# Designing an antibody against small nuclear ribonucleoprotein G

An arginine on an exposed strand marks this site on small nuclear ribonucleoprotein G from Tremellales, offering both a positive charge and a backbone available for hydrogen bonding.

Target sequence: MSRVAQPELKKFMDRRLFLHLQGGRNVSGVLRGFDMFLNLVVDNAYEELGAGIRKPCGMVVIRGNSVSSMELLDSMRV

Starting antibody Fv: VH: EVQLVESGGGLVQPGGSLRLSCAASGFTVGDYDMNWVRQAPGKGLEWVSYIHSEHYYTYYADSVKGRFTISRDNAKNSLYLQMNSLRAEDTAVYYCARGEENEYDYLYISSIYYWGQGTLVTVSS VL: DIVMTQSPLSLPVTPGEPASISCRSSQSFLGDYGNGFLDWYLQKPGQSPQLLIYLASNRASGVPDRFSGSGSGTDFTLKISRVEAEDVGVYYCMQLGPQYTFGQGTRLEIK

Modelled complex:
């Protein structure tokens, strides 16, 4: 899914996401905000570099047009 | 004390399925990166799969991608490996293993530190 | 794909003498970060693997100081200053990232 409408993002507020970005980059973190262009404010963020390897990034702004897809990480819990 | 106990190994025919279980004690499985590593009889170690700690993101070796699924059940404090479309080359002792995270040059990197005793899977007619 | 090559594959050693095992990767991971992304494991006969050295040069808990690791980039070395009978087993290197990749193993035997 290349884009998520604003009502769908409201459901994701304060939830941990895995973001697949253009260029093969991956970022995980907690959604704290978004705007009408679907730019995202993500807190407690990490760049995911592979199995067992991640880089802490703090709070970041992710441009909406750079996001290829996203997944809710905590929705996979039992 | 950290303990990992694998079970569910056995004899299965090619094309069959098997689910391995790993019971963890002395820690909460959802707080740590977890791995499966296998070793064919008389051969070396081969990493199979990884699942992230609090986040259910997973990685797989190319040799098993699409056939194997790693999962965990935090209520049972257990890790699982669902193995489908099994082949003779999947015959191995399968180890459940816990990652230990270290900080290195602005990165967090998990080494595979704690290992179970392994469970044997034999894929044969 | 990353290939890890160990040398030698078989290492007979007289007790009390030093031993050295080489591990080479086909390519480094995250070269700008100093390239210490390699662990060493020992699998003693009939046992599960155990971590010896993490991140190239750090001894895991309980590992004797006769074991040391060094190297960076694509070339790494495990040294045992004086081999003891309890050191018998198969030694594996493993590169960290983007997946975990083991070498073929080096069998250390007492001669």
């Amino acid at each position: 899914m290349s884009r998520v409408a604003q009502p769908e993002l409201k459901k994701f507020m304060d939830r941990r996401l895995f973001l697949h970005l253009q260029g093969g980059r991956n970022v995980s973190g907690v959604l704290r905000g978004f705007d009408m262009f679907l730019n995202l404010v993500v807190d407690n963020a990490y760049e995911e570099l592979g199995a067992g390897i991640r880089k802490p990034c703090g709070m970041v702004v992710i441009r909406g047009n750079s996001v290829s897809s996203m997944e809710l990480l905590d929705s996979m819990r039992v | 004390e950290v303990q990992l106990v694998e079970s569910g190994g056995g004899l299965v025919q090619p094309g069959g399925s098997l689910r391995l279980s790993c019971a963890a004690s002395g820690f909460t499985v959802g707080d740590y990166d977890m791995n499966w590593v296998r070793q064919a009889p008389g051969k070396g170690l081969e990493w199979v799969s990884y699942i992230h700690s609090e986040h259910y993101y997973t990685y797989y070796a190319d040799s098993v991608k699409g056939r194997f699924t790693i999962s965990r059940d935090n209520a049972k404090n257990s890790l699982y490996l669902q193995m489908n479309s099994l082949r003779a080359e999947d015959t191995a002792v399968y180890y459940c293993a816990r990652g230990e995270e270290n900080e290195y040059d602005y990165l967090y990197i998990s080494s595979i530190y704690y290992w179970g005793q392994g469970t044997l899977v034999t894929v044969s007619s | 794909d990353i290939v890890m090559t160990q040398s030698p594959l078989s290492l007979p050693v007289t007790p009390g003498e030093p031993a050295s095992i080489s591990c080479r990767s086909s390519q480094s991971f995250l070269g700008d970060y100093g390239n210490g992304f390699l662990d060493w494991y020992l699998q003693k006969p009939g046992q599960s693997p155990q971590l010896l050295i993490y991140l190239a040069s750090n001894r895991a808990s309980g590992v004797p100081d006769r074991f040391s690791g060094s190297g960076s980039g694509t070339d790494f070395t495990l040294k045992i200053s004086r081999v003891e009978a309890e050191d018998v087993g198969v030694y594996y290197c493993m590169q960290l990232g983007p997946q975990y990749t083991f070498g073929q193993g080096t069998r250390l035997e007492i001669k």

Numbering runs sequentially along each chain. All structures and binding outcomes here are computed predictions, not assay results.

That arginine, target Arg54, initially forms a salt bridge with heavy-chain Glu101, a hydrogen bond with heavy-chain His52 and a backbone hydrogen bond with heavy-chain Tyr108. Each candidate modifies the working design, the best so far, and only improvements carry forward.

## Candidate 1

Do heavy-chain Y50F, Y56R and E101Q at least match the starting design? Yes, predicted binding is about equal.

Heavy-chain Phe50 still rests against target Ala51 and Gly52, suggesting the hydroxyl is dispensable. Heavy-chain Gln101 only hydrogen-bonds to target Arg54, but heavy-chain Asp33 supplies a new salt bridge, perhaps compensating.

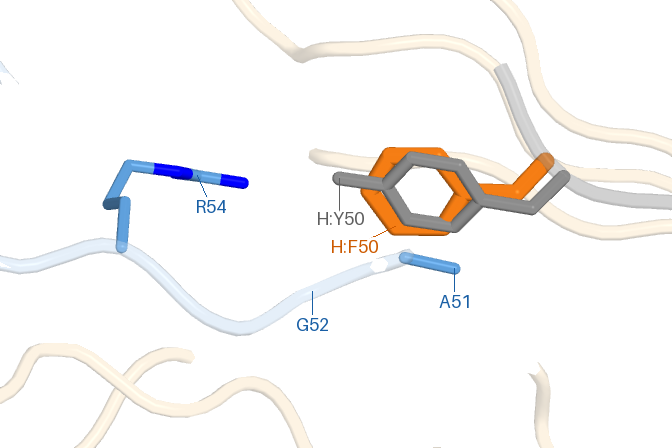
Heavy-chain Y50F beside target Ala51, Gly52 and Arg54, with the old side chain gray, the new orange and the target blue. Each close-up shows one of several predicted models, with close polar atoms joined by dashes; the text counts only contacts that most of the models share.

## Candidate 2

Do heavy-chain L107W and Y108H with light-chain G97M raise affinity? No, predicted affinity drops sharply.

The new tryptophan and methionine both reach target Leu49 and Ile53, but light-chain Phe29, Pro98 and Tyr100 lose their hold on target Ile53 or Ala51. Added bulk may displace established contacts.

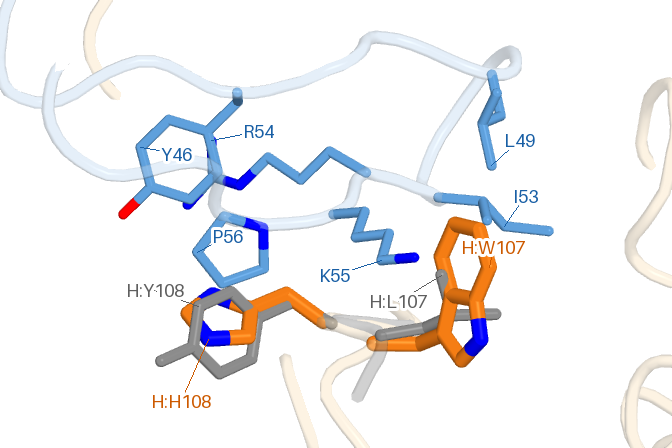
Heavy-chain Y108H and L107W near target Tyr46, Leu49 and Ile53 through Pro56.

## Candidate 3

True or false: heavy-chain Y56L and Y108W with light-chain Y33K and Y100F outperform the working design? False, they are predicted to underperform.

Heavy-chain Trp108 keeps the backbone bond but, despite its size, loses packing against target Tyr46 and Arg54. Contacts from the replaced tyrosines to target Met76 and Lys55 also disappear.

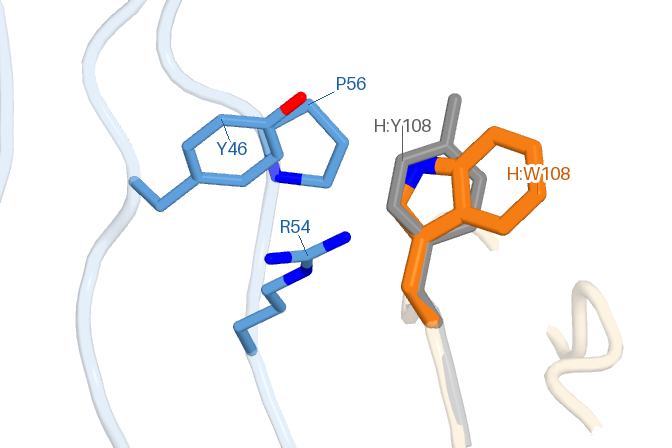
Heavy-chain Y108W beside target Tyr46, Arg54 and Pro56.

## Candidate 4

Would heavy-chain H52R, Y56N and Y108L with light-chain Y33K help or hurt? They help predicted binding, and all four enter the working design.

Heavy-chain Arg52 trades histidine's hydrogen bond for a salt bridge with target Glu48, while lying against the like-charged target Arg54. Heavy-chain Asn56 gains a backbone bond to target Leu73, and heavy-chain Leu108 preserves the one to target Arg54. The new bonds may outweigh the repulsion, though no substitution is tested alone.

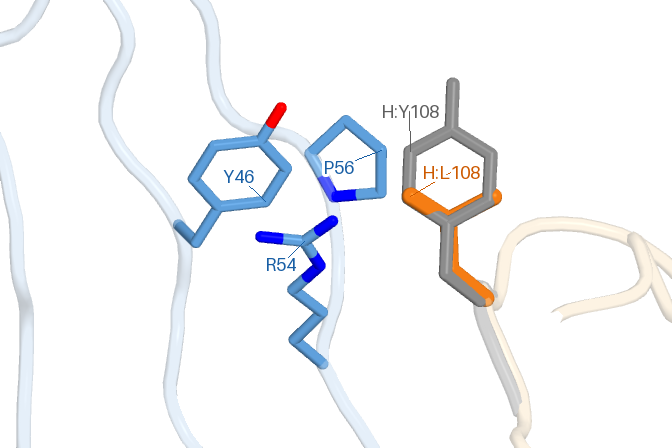
Heavy-chain Y108L beside target Tyr46, Arg54 and Pro56.

## Candidate 5

Is the binder improved by heavy-chain D33E, Y59P, Y106R and S110D? Apparently not; predicted binding is far worse.

No reliable pose emerges to explain why. Heavy-chain Tyr106 previously lay against target Lys55, whose charge might repel an arginine.

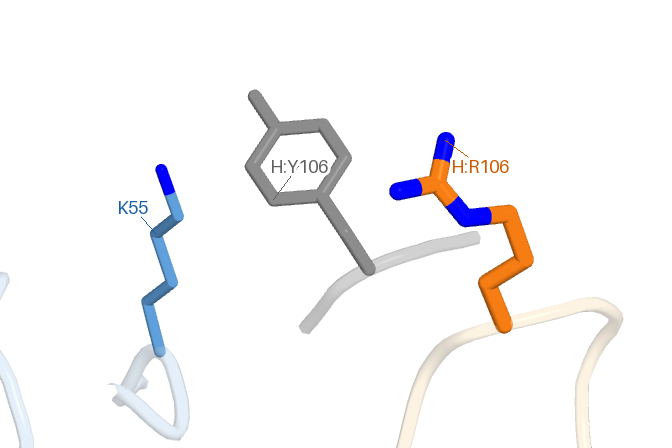
Heavy-chain Y106R near target Lys55, with the variant laid onto the earlier pose.

## Candidate 6

Do heavy-chain R52S and N56K with light-chain Y100R at least equal the working design? No, modelled binding falls short.

Heavy-chain Ser52, short and neutral, loses the salt bridge to target Glu48, and heavy-chain Lys56 loses the bond to target Leu73. A new hydrogen bond from light-chain Arg100 to target Ala51 seems insufficient compensation.

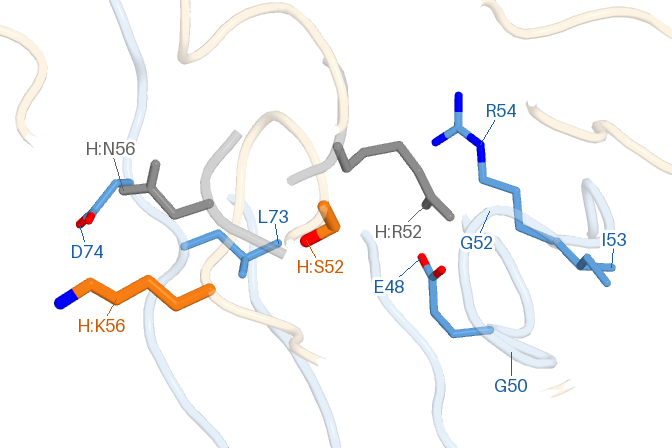
Heavy-chain N56K and R52S near target Glu48, Arg54 and Leu73.

## Candidate 7

Do heavy-chain Y59F, L108Y and I109V gain affinity? No, predicted affinity is essentially unchanged.

Heavy-chain Tyr108 regains target Tyr46, while the shorter heavy-chain Val109 only grazes target Ile53, so the effects may cancel. Heavy-chain Phe59 preserves tyrosine's packing.

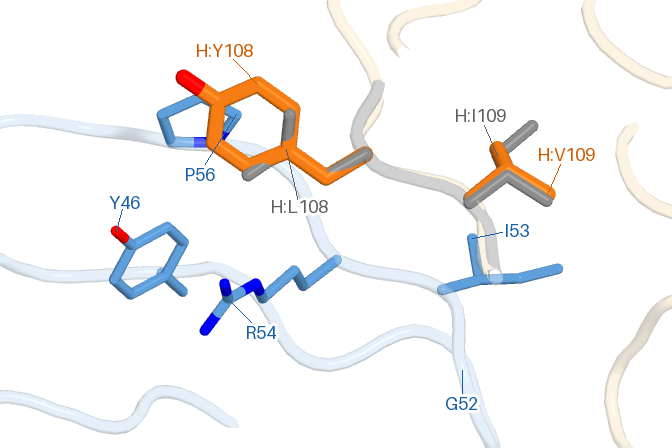
Heavy-chain L108Y and I109V near target Tyr46, Ile53, Arg54 and Pro56.

## Candidate 8

True or false: heavy-chain L108P with light-chain L96V and P98T beats the working design? False, computed binding is much weaker.

The pose is uncertain. Proline lacks an amide hydrogen and constrains the backbone, so it may disrupt pairing with target Arg54.

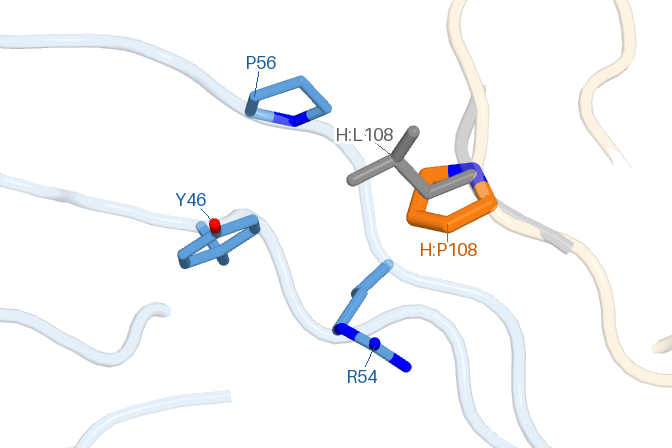
Heavy-chain L108P beside target Tyr46, Arg54 and Pro56.

## Candidate 9

Would heavy-chain Y50G, Y57L and L108V with light-chain Y100W help or hurt? They are predicted to hurt.

Heavy-chain Gly50 has no ring to cover target Ala51 and Gly52, and heavy-chain Val108 stops packing against target Arg54. New hydrogen bonds elsewhere apparently cannot repay those losses.

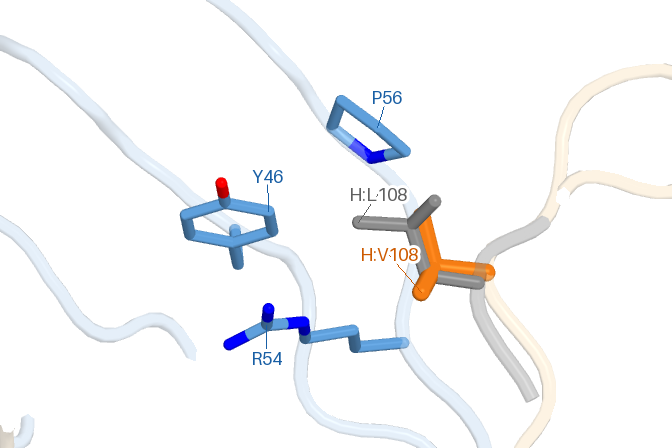
Heavy-chain L108V beside target Tyr46, Arg54 and Pro56.

## Candidate 10

Do heavy-chain N56P and Y59L with light-chain L96M improve the binder? It appears not; predicted binding holds level.

Heavy-chain Pro56 exchanges a backbone bond for nonpolar contact with target Phe18 and Leu73, plausibly an even trade. Heavy-chain Leu59 retains target Ala51 but releases its neighbor Gly50.

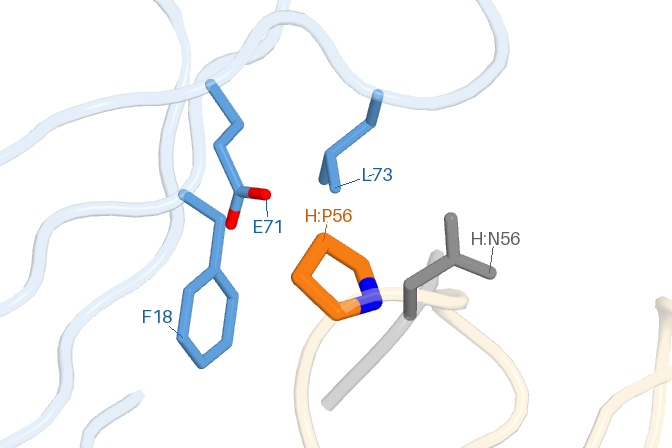
Heavy-chain N56P near target Phe18, Glu71 and Leu73, with the old binder laid onto the new pose.

## Candidate 11

Can heavy-chain Y50P, R52F, H55F and L107V match the working design? No, predicted binding is weaker.

The antibody docks differently, with heavy-chain Phe55 leaving target Arg16 for a patch around target Phe34. Losing the salt bridge to target Glu48 and the ring over target Ala51 may unseat the original pose.

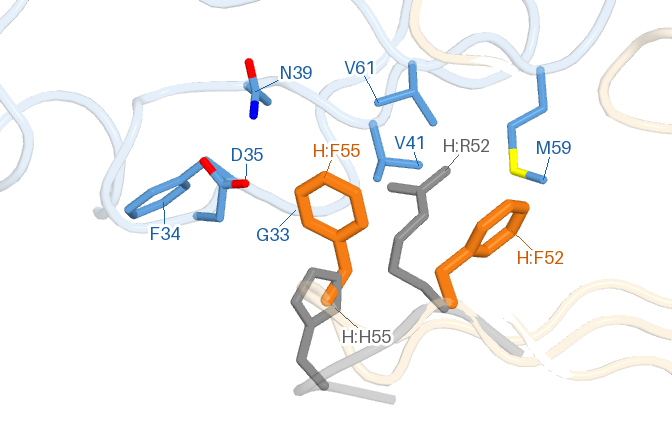
Heavy-chain H55F and R52F near target Phe34, Met59 and Val61, with the old binder laid onto the new pose.

## Candidate 12

Do heavy-chain Y106F and L108D with light-chain G97H and Y100D increase affinity? No, expected affinity falls steeply.

Without a dependable pose, explanation is tentative. Both aspartates replace side chains that pack against the target, where burying a charge could be costly.

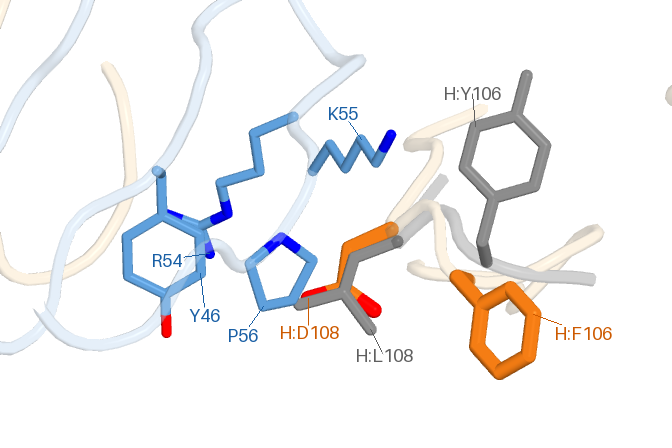
Heavy-chain L108D and Y106F near target Tyr46, Arg54, Lys55 and Pro56.

## Candidate 13

True or false: heavy-chain Y57I, Y106G and L108I outperform the working design? True, predicted binding improves, and all three carry forward.

Heavy-chain Ile57 touches target Leu73 as well as Phe18, and heavy-chain Ile108 keeps leucine's contacts. Better nonpolar fit may contribute, even though heavy-chain Gly106 largely releases target Lys55 and heavy-chain Asn56 loses its backbone bond.

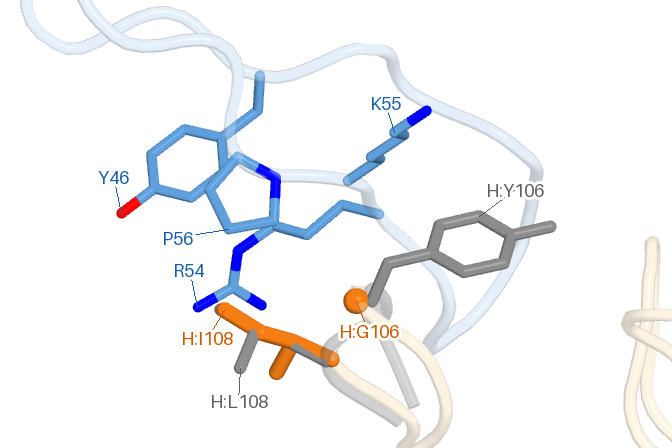
Heavy-chain L108I and Y106G near target Tyr46, Arg54, Lys55 and Pro56.

## Candidate 14

Would heavy-chain R52Y, E54D, L107D and S110L help or hurt? They hurt modelled binding badly.

Heavy-chain Tyr52 hydrogen-bonds to target Arg54 but forfeits the salt bridge to target Glu48. Heavy-chain Leu110 retains serine's contacts, so contacts only partly explain a drop this large.

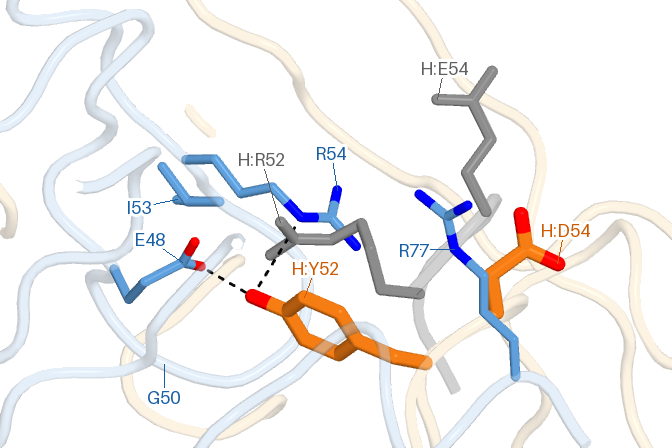
Heavy-chain R52Y and E54D near target Glu48, Arg54 and Arg77.

## Candidate 15

Is the binder improved by heavy-chain E54V, Y59S and S110L? Apparently not; predicted binding worsens greatly.

Heavy-chain Ser59 abandons target Gly50 and Ala51, and heavy-chain Trp47 and Tyr50 lose nearby packing. Heavy-chain Leu110 again keeps its backbone bond, but may be too bulky beside target Gly52.

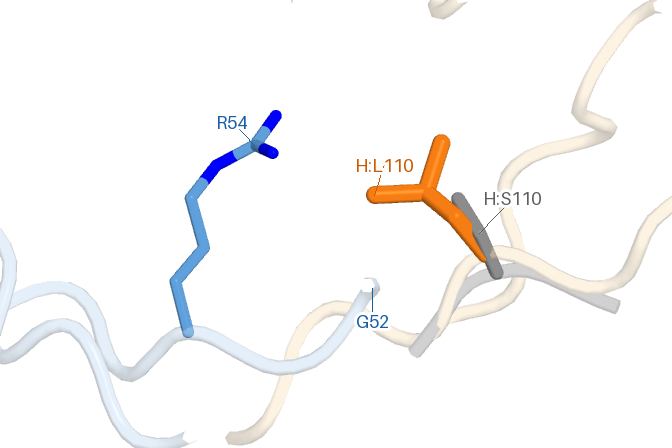
Heavy-chain S110L beside target Gly52 and Arg54.

## Candidate 16

Do light-chain F29H, G97F and Y100H at least match the working design? Yes, they are predicted to tie.

Light-chain Phe97 takes over target Leu49 and Ile53 from light-chain Phe29. This hydrophobic patch seems to accept a ring from either loop.

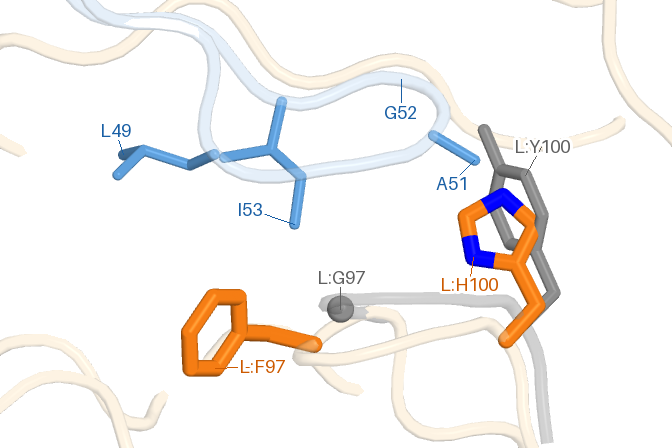
Light-chain G97F and Y100H near target Leu49, Ala51, Gly52 and Ile53.

## Candidate 17

Do heavy-chain D33L and I57P with light-chain K33G and P98R raise affinity? No, computed affinity is far lower.

Heavy-chain Pro57 loses target Phe18, and heavy-chain His55 loses its hydrogen bond to target Arg16, perhaps because proline reshapes their loop. Removing the light-chain lysine's charge near target Lys55 does not rescue the combination.

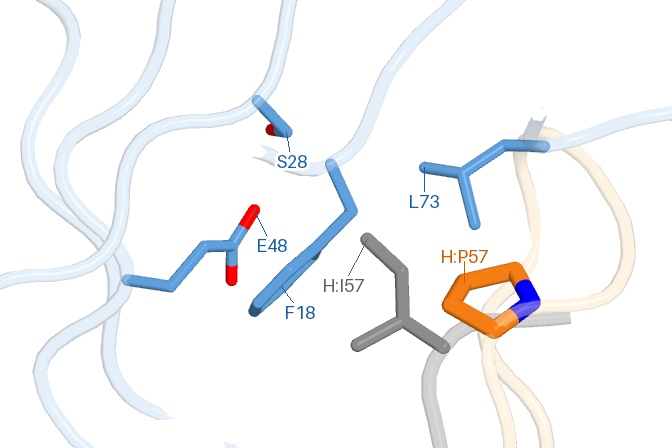
Heavy-chain I57P near target Phe18, Ser28, Glu48 and Leu73.

## Candidate 18

True or false: heavy-chain R52H, Y59F and I109Q beat the working design? False, they are predicted to trail far behind.

Heavy-chain His52 gives up the salt bridge to target Glu48, and polar heavy-chain Gln109 scarcely meets target Ile53. These seem likelier causes than heavy-chain Phe59, which keeps its contacts.

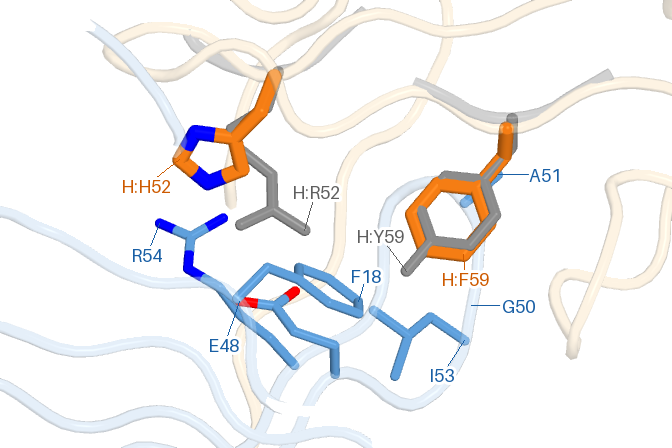
Heavy-chain R52H and Y59F near target Glu48, Gly50, Ala51 and Arg54.

## What the predictions favor

Candidate 13 is best overall, with far better predicted binding than the start. It carries heavy-chain H52R, Y56N, Y57I, Y106G and Y108I, plus light-chain Y33K.

Final sequence: VH: EVQLVESGGGLVQPGGSLRLSCAASGFTVGDYDMNWVRQAPGKGLEWVSYIRSEHNITYYADSVKGRFTISRDNAKNSLYLQMNSLRAEDTAVYYCARGEENEYDGLIISSIYYWGQGTLVTVSS VL: DIVMTQSPLSLPVTPGEPASISCRSSQSFLGDKGNGFLDWYLQKPGQSPQLLIYLASNRASGVPDRFSGSGSGTDFTLKISRVEAEDVGVYYCMQLGPQYTFGQGTRLEIK

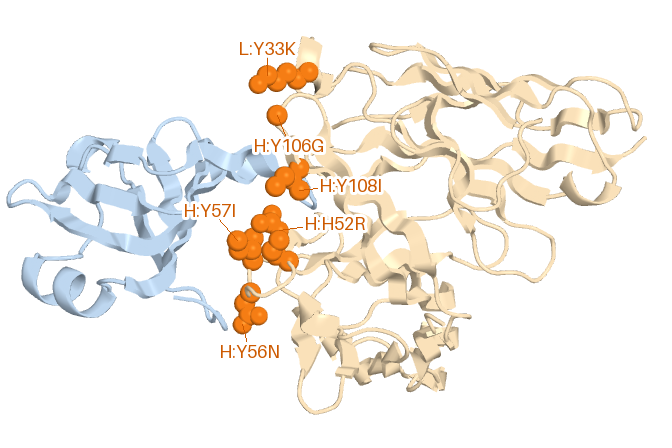
The whole final complex, with the target pale blue, the binder pale orange and changed side chains as orange spheres.

Because substitutions come in groups, preferences at single positions are inferences. The predictions favor backbone bonds from heavy-chain positions 108 and 110 to target Arg54 and Gly52, with isoleucine, leucine or tyrosine at the first and a small serine at the second. They also favor heavy-chain Arg52 opposite target Glu48, since every candidate replacing it fares worse. Heavy-chain Glu101 and His55 supply polar partners for target Arg54 and Arg16.

Around these bonds, the target appears to want nonpolar cover: a ring at heavy-chain 50 and a ring or leucine at heavy-chain 59 over target Ala51, isoleucine at heavy-chain 57 against target Phe18 and Leu73, and isoleucine or valine at heavy-chain 109 plus a light-chain ring near target Ile53.

The predictions argue against stripping that cover, placing proline or aspartate at heavy-chain 108, or adding bulk or charge at heavy-chain 110.